The target was a bacterial cupin domain-containing protein: MSEAVFFPDSALELEEIEPGKVSRKIRAHGGGLMAVEVFFKAGAIGYEHRHVHEQVCYCLEGEFVFTVEGESTTLRAGDSVFIKSSVLHGATCVVEGRLLDIFTPQREDFLKA

The starting binder was an antibody Fv: VH: QVQLVQSGAEVKKPGASVKVSCKASGYTFTLFLMNWMRQAPGQGLEWMGWITYLRLRITYADKFQGRVTFTLDTSISTAYMELSRLRSDDTAVYYCAREGVLGPVSVLDYWGQGTLVTVSS VL: DVVMTQSPLSLPVTLGQPASISCRSSQSLVDKFGHSALHWYLQKPGQSPQLLIYLVSRRYSGVPDRFSGSGSGTDFTLKISRVEAEDVGVYYCMQLTRSPATFGQGTKLEIK

Predicted structure:
């Protein structure tokens, strides 16, 4: 099923996570990797949670306050953060924008939702 | 079908150790954290800590630091909790519970059936 | 540590009547993002706890709509609009975002 190597934008589905506030699009996935683009309205809040998956979050556009293990910083376009396995993290969107989340292993829970 | 099956009841003397097993099925074992709780007779629930496979990250509640050890055997999808230097106030039902993300947050969504450990002289 | 205090600890209820359980935390559960990650569990007699409500007000799969949750910050409430025989057990509020994870003392709901 997940044998595809090309993921043209026109074939990808935008999924609402929080109506009117947060949406996501699975940009690509295969093997041990998944890339997810997440779209946020200004003021949209990412809940604080933890998961086994290691994550890199790259800010494509906008401005976000990211918290990892209780320490916060502001991410703007071009900034990134690494999130270790099983640590608490979350983000708040200050200026409307987009994050690129890269997970290893794949977030299997996104594939069935 | 997610299922957590724990080892059977144990009777121990003060000063001994106990090792409780929690065998997981119905999900990818290594993609979820495993939490341990206990419940003394007639009392509420008390969190003991968690373990995760990736990078082998472990957190113990301060109360149990130095007496409890969490381990995993991924070849049989089994988590273990060992509590040493047992005292009578360690008599409790011990639970494992899977931690995963539900919607936007982390929860303990599936629990084992519990293992009664009785510590008596 | 975040201390979770439930009220009442014992709750006898007539079948078909409403029930309400309060949970108060010693510290605000509002995270830096404005959310309170407060969950409710039910432990039926002889069983392990089961997730009932997560994130204050969201019902877990299979939970009847007679169960509802509300609150924020330090004050949270679980309500049952009409109590049924199968609702008997001990209800716990719980948080796991702040270390250590903590549970309320439990509220024992009984019929009568």
């Amino acid at each position: 099923m997940s044998e595809a190597v090309f993921f043209p934008d026109s074939a990808l589905e935008l999924e609402e996570i929080e109506p009117g506030k947060v949406s996501r699009k699975i940009r690509a996935h295969g093997g041990g990797l998944m890339a997810v683009e997440v779209f946020f309205k200004a003021g949209a809040i990412g809940y604080e949670h933890r998961h086994v998956h290691e994550q890199v979050c790259y800010c494509l556009e906008g401005e976000f306050v990211f918290t990892v293990e209780g320490e916060s910083t502001t991410l703007r376009a071009g900034d990134s953060v690494f999130i270790k396995s099983s640590v608490l993290h979350g983000a708040t969107c200050v200026v409307e924008g987009r994050l690129l989340d890269i997970f290893t292993p794949q977030r299997e829970d996104f594939l069935k939702a | 079908q997610v299922q957590l099956v724990q080892s059977g009841a144990e009777v121990k003397k003060p000063g001994a150790s106990v090792k409780v097993s929690c065998k997981a099925s119905g999900y990818t074992f290594t993609l979820f954290l495993m939490n341990w709780m206990r419940q003394a007779p007639g009392q509420g629930l008390e969190w003991m800590g968690w373990i995760t496979y990736l990078r082998l990250r472990i957190t113990y509640a301060d109360k149990f630091q130095g007496r409890v050890t969490f381990t995993l055997d991924t070849s049989i999808s089994t988590a273990y909790m060992e509590l040493s230097r047992l005292r009578s106030d360690d008599t409790a039902v011990y639970y494992c519970a899977r931690e995963g993300v539900l919607g936007p947050v982390s929860v303990l969504d599936y629990w084992g059936q519990g293992t009664l450990v009785t510590v008596s002289s | 540590d975040v201390v979770m205090t439930q009220s009442p600890l014992s709750l006898p209820v007539t079948l078909g009547q409403p029930a309400s359980i309060s949970c108060r935390s010693s510290q605000s559960l509002v995270d830096k993002f404005g959310h309170s990650a407060l969950h409710w569990y039910l432990q039926k007699p002889g069983q392990s706890p089961q997730l009932l409500i997560y994130l204050v007000s969201r019902r877990y799969s299979g939970v009847p709509d007679r169960f509802s949750g509300s609150g924020s910050g330090t004050d949270f409430t679980l309500k049952i609009s009409r109590v049924e025989a199968e609702d008997v057990g001990v209800y716990y509020c719980m948080q796991l975002t702040r270390s250590p994870a903590t549970f309320g003392q439990g509220t024992k709901l009984e019929i009568k």

Every structure and outcome described here came from prediction, and none was measured. Numbering is sequential along each chain, with binder residues marked heavy or light and all others belonging to the target.

The site centered on the target loop from Tyr47 to His53. The heavy chain covered His49 through Val52 and reached Glu54, Ser85, Ser86, Pro105 and Glu108. The light chain lay over a strand surface formed by Ile45, Thr67 and Gly90 through Thr92, and both chains touched Tyr47. Each mutant was built on the template, meaning the best design so far, and compared with it.

The first mutant combined heavy R55Y and light F33N. Heavy Arg55 had formed a salt bridge with target Glu54, while light Phe33 had spread across the strand surface and Glu48. The pair scored below the template. No reliable binding pose emerged, so neither substitution could be singled out.

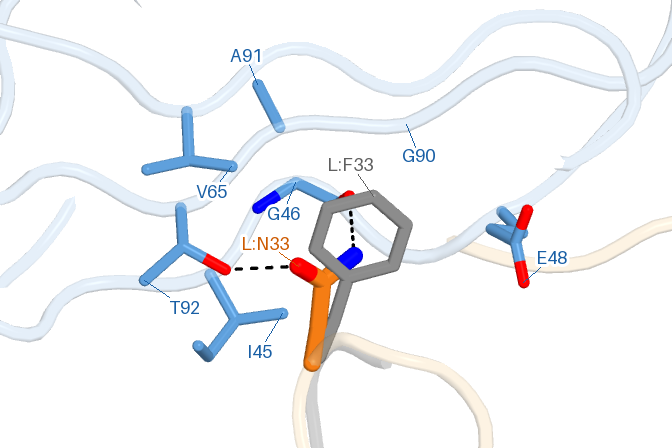
Light F33N is shown near target Ile45, Glu48 and Thr92, with the old side chain gray, the new one orange and target residues blue. In every panel, a dashed line is a polar contact in that particular model; some don't hold up in repeat predictions, and the text doesn't count them.

Next, heavy W50Y accompanied light F33T. Heavy Trp50 had rested against target Arg50 and Ser86, and light Phe33 against the strands. The score was essentially unchanged. Heavy Tyr50 kept Arg50, light Thr33 kept only Ile45, and heavy Thr52 gained contact with Val52. The broad footprint of the phenyl ring therefore seemed dispensable in this combination. Neither substitution was retained.

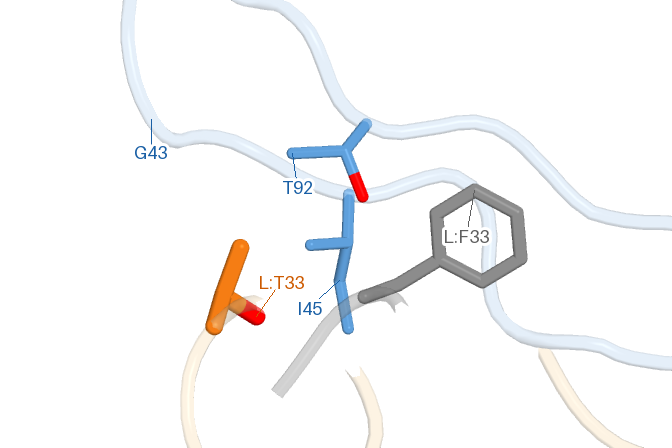
Light F33T is shown near target Ile45 and Thr92, with the old binder laid onto the new pose.

Heavy R55Q and heavy S106F altered two polar contacts, the salt bridge to target Glu54 and the serine's hydrogen bond to the Arg50 backbone. This mutant was strongly disfavored by the calculation and could not be placed with confidence. Phenylalanine has no hydroxyl and may have crowded the loop, although its effect was not isolated.

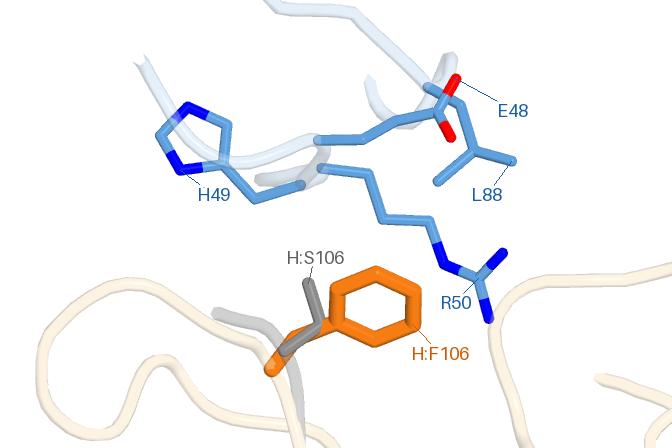
Heavy S106F is shown with target His49, Arg50 and Leu88.

Heavy R57N was paired with light R58H. Heavy Arg57, in CDR-H2, had leaned on target Ser85 and hydrogen-bonded to its backbone, close to the like-charged Lys84. Light Arg58 had only grazed Glu18 and Tyr47. The mutant scored far below the template, leaving no trustworthy structure to show which arginine mattered.

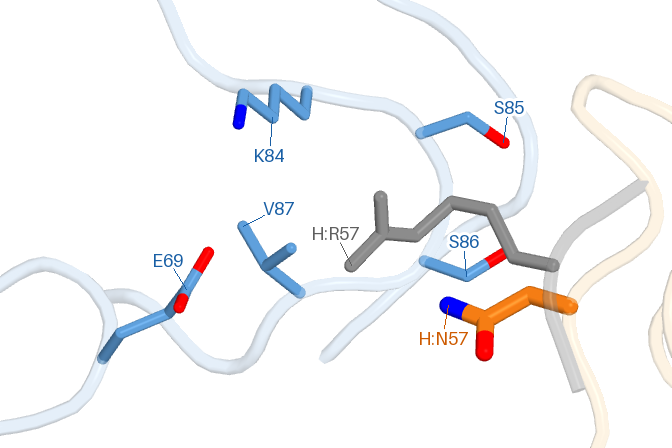
Heavy R57N is shown beside target Lys84, Ser85 and Ser86.

A triple mutant carried heavy P104G, heavy S106D and light F33D. Heavy Pro104 had touched target Tyr47 and made a backbone hydrogen bond to His49, heavy Ser106 had bonded to Arg50, and light Phe33 had covered the strands. The combination was computed to be highly unfavorable, and its pose was uncertain. The cost of stripping water from two new carboxylates, one near target Glu48, was a possible cause.

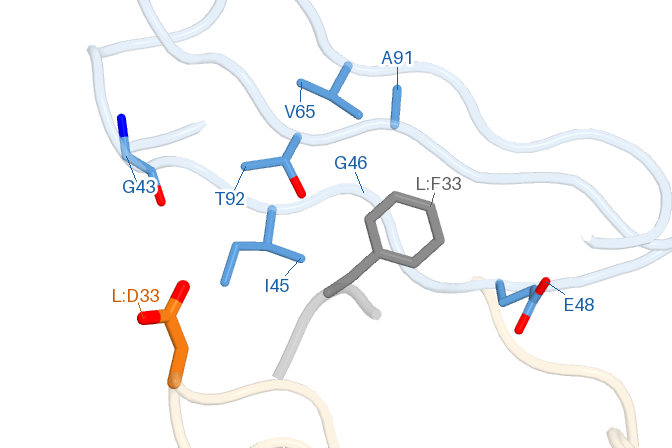
Light F33D is shown near target Ile45 and Glu48, with the mutant laid onto the earlier design's pose.

Heavy R57Y, on its own, replaced the arginine that had bonded to the backbone of target Ser85. It was expected to be a much weaker binder, and no dependable complex was modelled. The arginine's reach and hydrogen bonding were probably worth more than any relief from repulsion by Lys84.

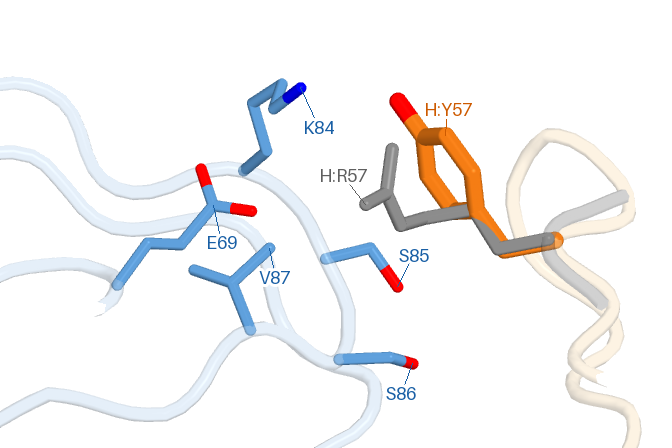
Heavy R57Y is shown beside target Lys84, Ser85 and Ser86.

Heavy R57M and heavy S106D changed the side chains that had bonded to the target backbone at Ser85 and Arg50, respectively. The result was far inferior by the score, with its placement unresolved. Methionine preserves much of arginine's length but cannot donate a side-chain hydrogen bond, which may have contributed alongside the aspartate's added charge.

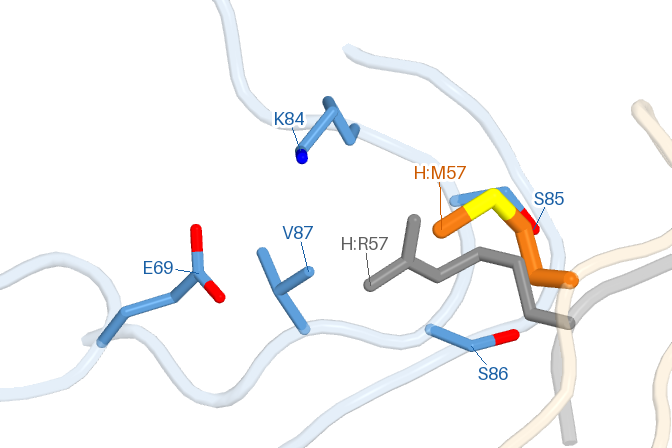
Heavy R57M is shown with target Glu69, Lys84 and Ser85.

Heavy F32W came with heavy P104R. Heavy Phe32 had only brushed target Val52, whereas heavy Pro104 had engaged Tyr47 and His49. The calculation disfavored this mutant. Both replacements added bulk, but without a credible pose, crowding remained a guess.

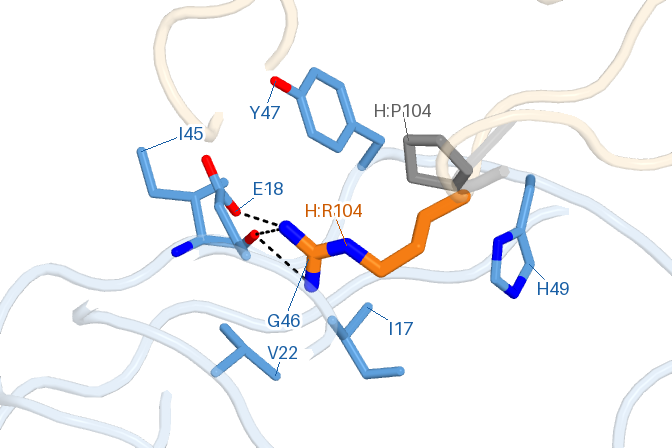
Heavy P104R is shown near target Glu18, Tyr47 and His49.

Heavy W50T put a small side chain in place of the indole that had lain against target Arg50 and Ser86. It scored below the template, and its contacts could not be assigned reliably. Since tyrosine had been tolerated here in a double mutant, the position appeared to prefer a broad aromatic face.

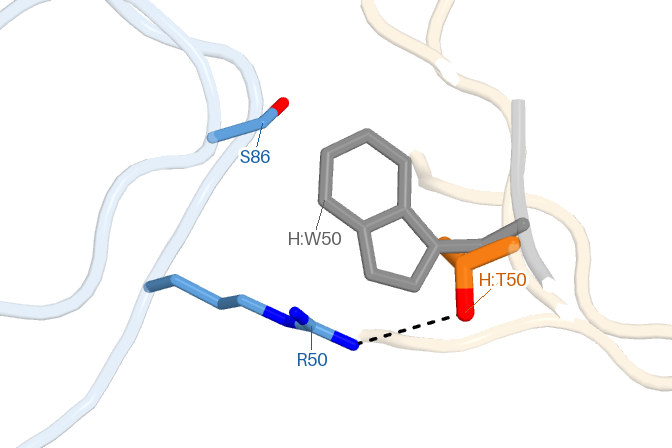
Heavy W50T is shown with target Arg50 and Ser86.

Heavy P104G was then combined with light F33Q, replacing the proline at target Tyr47 and His49 and the phenyl ring on the strands. This mutant scored above the template. Heavy Gly104 preserved the backbone bond to His49, and light Gln33 lay against Ile45, Gly90 and Ala91. Light Asp31 also gained packing with Glu48, as did light Arg58 with Tyr47. A more flexible CDR-H3 or a better match to the partly polar strands might have helped. Both substitutions entered the template.

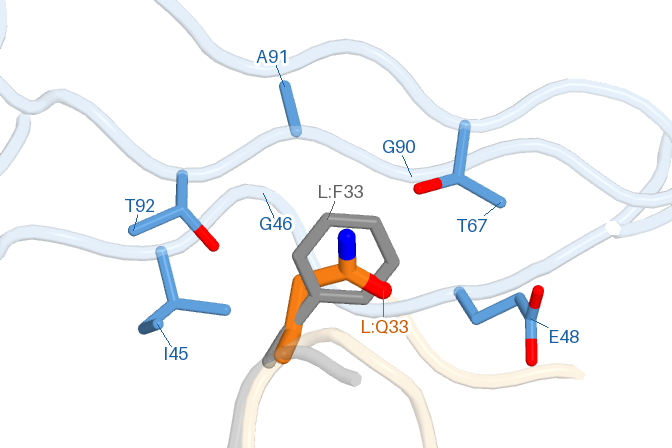
Light F33Q is shown with target Ile45, Thr67, Gly90 and Ala91.

Heavy E99Y exchanged the CDR-H3 glutamate that had formed a salt bridge with target Arg50. It was computed to be very unfavorable and yielded no convincing pose. Loss of the charge pair was a likely reason, though the ring's bulk could also have interfered.

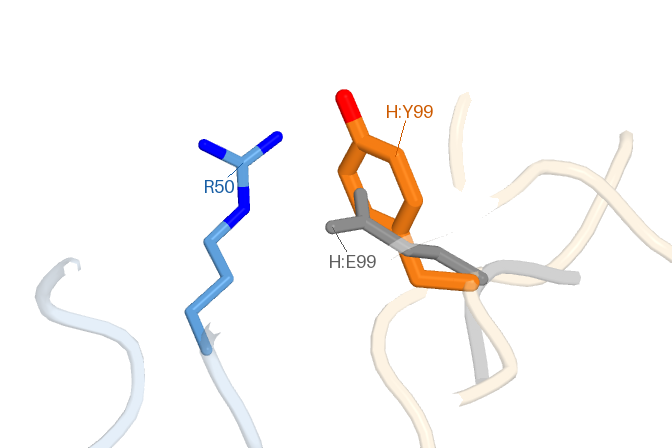
Heavy E99Y is shown near target Arg50, with the mutant laid onto the earlier design's pose.

Light H35V changed a CDR-L1 histidine that had contacted target Ile45 and Tyr47. The mutant was expected to be a much stronger binder and became the template. Valine kept both partners, and heavy Leu33 gained contact with Arg50. A compact hydrophobic group plausibly suited this patch better than an imidazole, whose polar nitrogens are costly to bury.

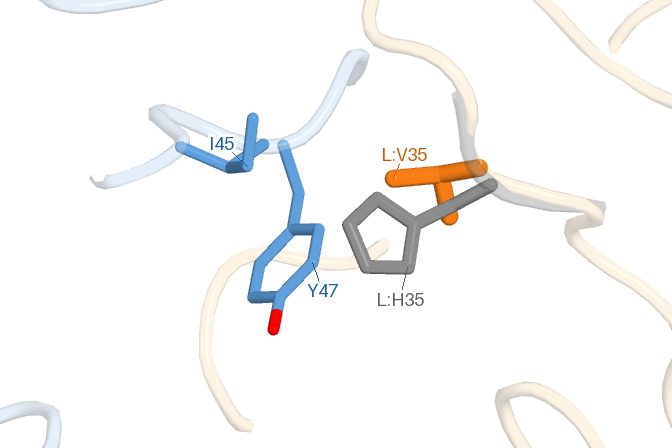
Light H35V is shown beside target Ile45 and Tyr47.

Light Q33N shortened a glutamine that, in this template, touched target Ile45, Gly90 and Ala91 and hydrogen-bonded to Thr67. It scored far below the template. Asparagine kept Ile45 but lost Gly90 and Ala91, and its hydrogen bond went to Thr92. Packing was also lost between heavy Ser106 and His49 and between light Lys32 and Thr67. Because the short threonine had been tolerated earlier, a misplaced amide seemed a better explanation than length alone.

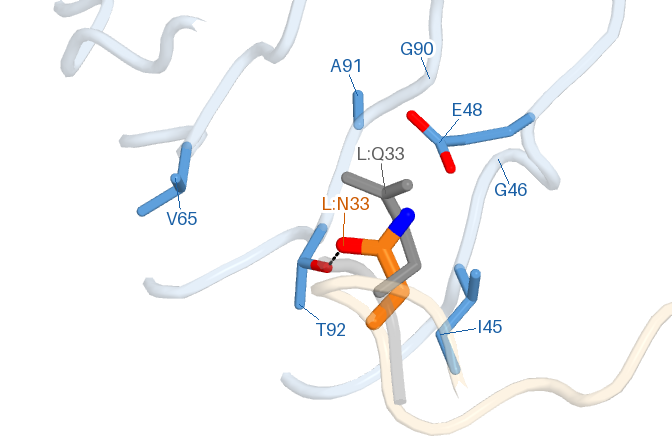
Light Q33N is shown with target Ile45, Gly90, Ala91 and Thr92.

Heavy R55D reversed the charge of the residue paired with target Glu54. The mutant scored about level with the template, which stayed in place. The aspartate sat near Glu54, setting two negative charges side by side, so the contacts did not explain the tolerance. The salt bridge apparently contributed little.

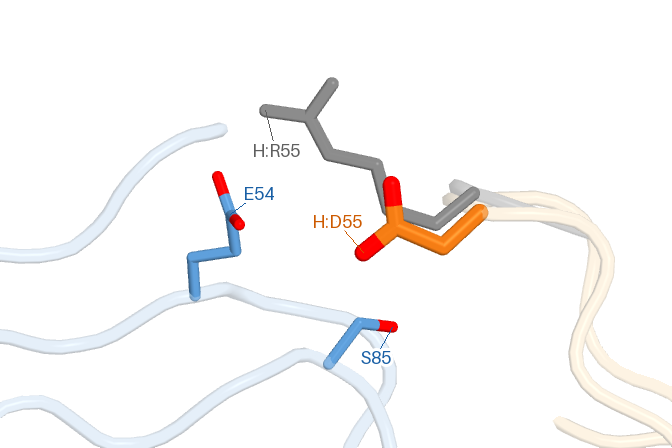
Heavy R55D is shown near target Glu54 and Ser85.

Heavy S106D was next made alone, where serine had touched target His49 and bonded to the Arg50 backbone. It was strongly disfavored by the calculation. Aspartate retained both interactions, but heavy Glu99 lost its packing against Arg50. A second carboxylate may have disturbed that neighboring charge pair or been costly to bury.

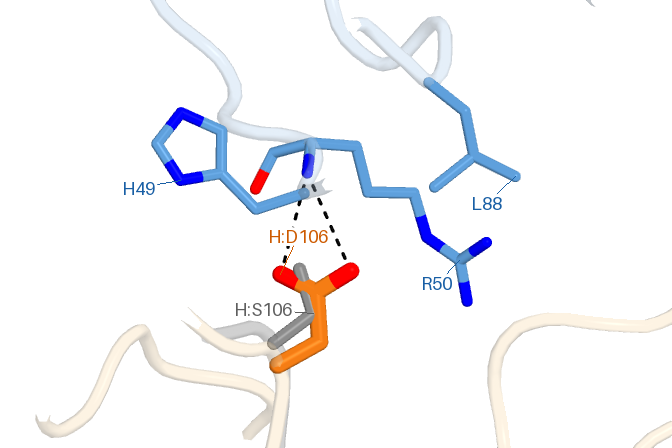
Heavy S106D is shown with target His49, Arg50 and Leu88.

Heavy L54I was joined by light K32R. Heavy Leu54 had contacted target Val52, Glu54 and Ser85, while light Lys32 had touched Thr67 and bonded to the Gly70 backbone. The pair was inferior by the score. Arginine reproduced the lysine's contacts, but isoleucine lost Glu54. Heavy Leu33 and heavy Thr52 both lost Ser86, with the threonine picking up Val52. Branching closer to the backbone may have shifted CDR-H2, although the two substitutions were not separated.

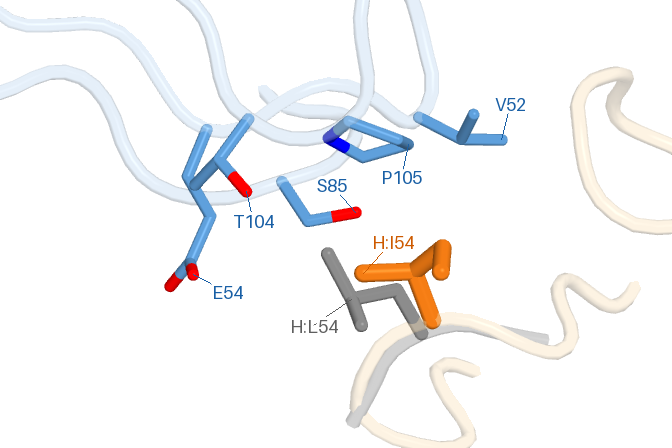
Heavy L54I is shown among target Val52, Glu54 and Ser85.

Another mutant combined heavy F32Y, heavy T52A and light T97N. Heavy Phe32 had skimmed target Val52, heavy Thr52 had packed against and hydrogen-bonded to Ser86, and light Thr97 had contacted Leu88. The calculation favored this mutant, and all three substitutions were kept. Heavy Tyr32 made marginal contact with Val52 and Asp109, heavy Ala52 just reached Val52 and Ser86, and light Asn97 stayed against Leu88. With a hydrogen bond lost and little added, the contacts offered no clear reason for the gain.

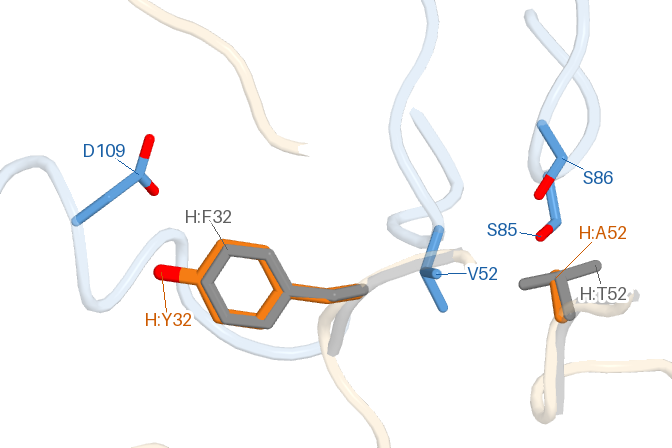
Heavy T52A and heavy F32Y are shown with target Val52, Ser86 and Asp109.

That mutant was the best overall and scored far above the start. It carried heavy F32Y, T52A and P104G together with light F33Q, H35V and T97N.

Its sequence was: VH: QVQLVQSGAEVKKPGASVKVSCKASGYTFTLYLMNWMRQAPGQGLEWMGWIAYLRLRITYADKFQGRVTFTLDTSISTAYMELSRLRSDDTAVYYCAREGVLGGVSVLDYWGQGTLVTVSS VL: DVVMTQSPLSLPVTLGQPASISCRSSQSLVDKQGVSALHWYLQKPGQSPQLLIYLVSRRYSGVPDRFSGSGSGTDFTLKISRVEAEDVGVYYCMQLNRSPATFGQGTKLEIK

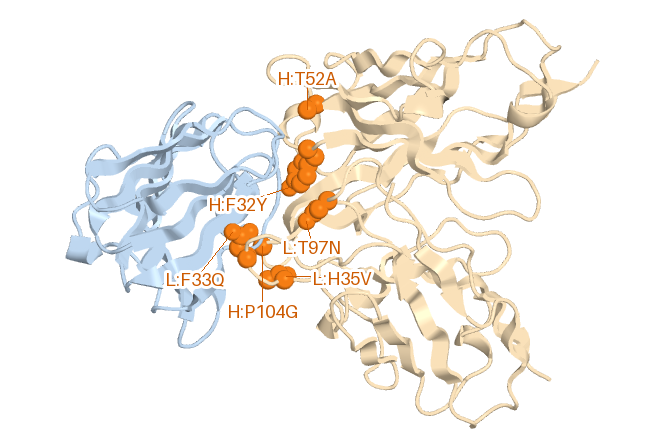
The whole final complex is shown with the target pale blue, the binder pale orange and side chains that differ from the start as orange spheres.

Overall, the predictions favored a binder that held target Arg50 with an acid at heavy 99, a small neutral hydroxyl at heavy 106 and an aromatic ring at heavy 50. They also favored arginine at heavy 57 against the Ser85 backbone, a compact hydrophobic residue at light 35 by Tyr47, and glutamine at light 33 reaching Thr67. Glycine at heavy 104 and leucine at heavy 54 had support only from combined substitutions. The confidently modelled final complex also linked heavy Thr28 to Glu108 and light Arg58 to Glu18 and Tyr47, although those contacts were never tested alone.

The predictions argued against aspartate at heavy 106, tyrosine at heavy 57 or 99, threonine at heavy 50 and asparagine at light 33. They allowed more freedom at heavy 55 and heavy 52, where the salt bridge to target Glu54 and the hydrogen bond to Ser86 each appeared expendable.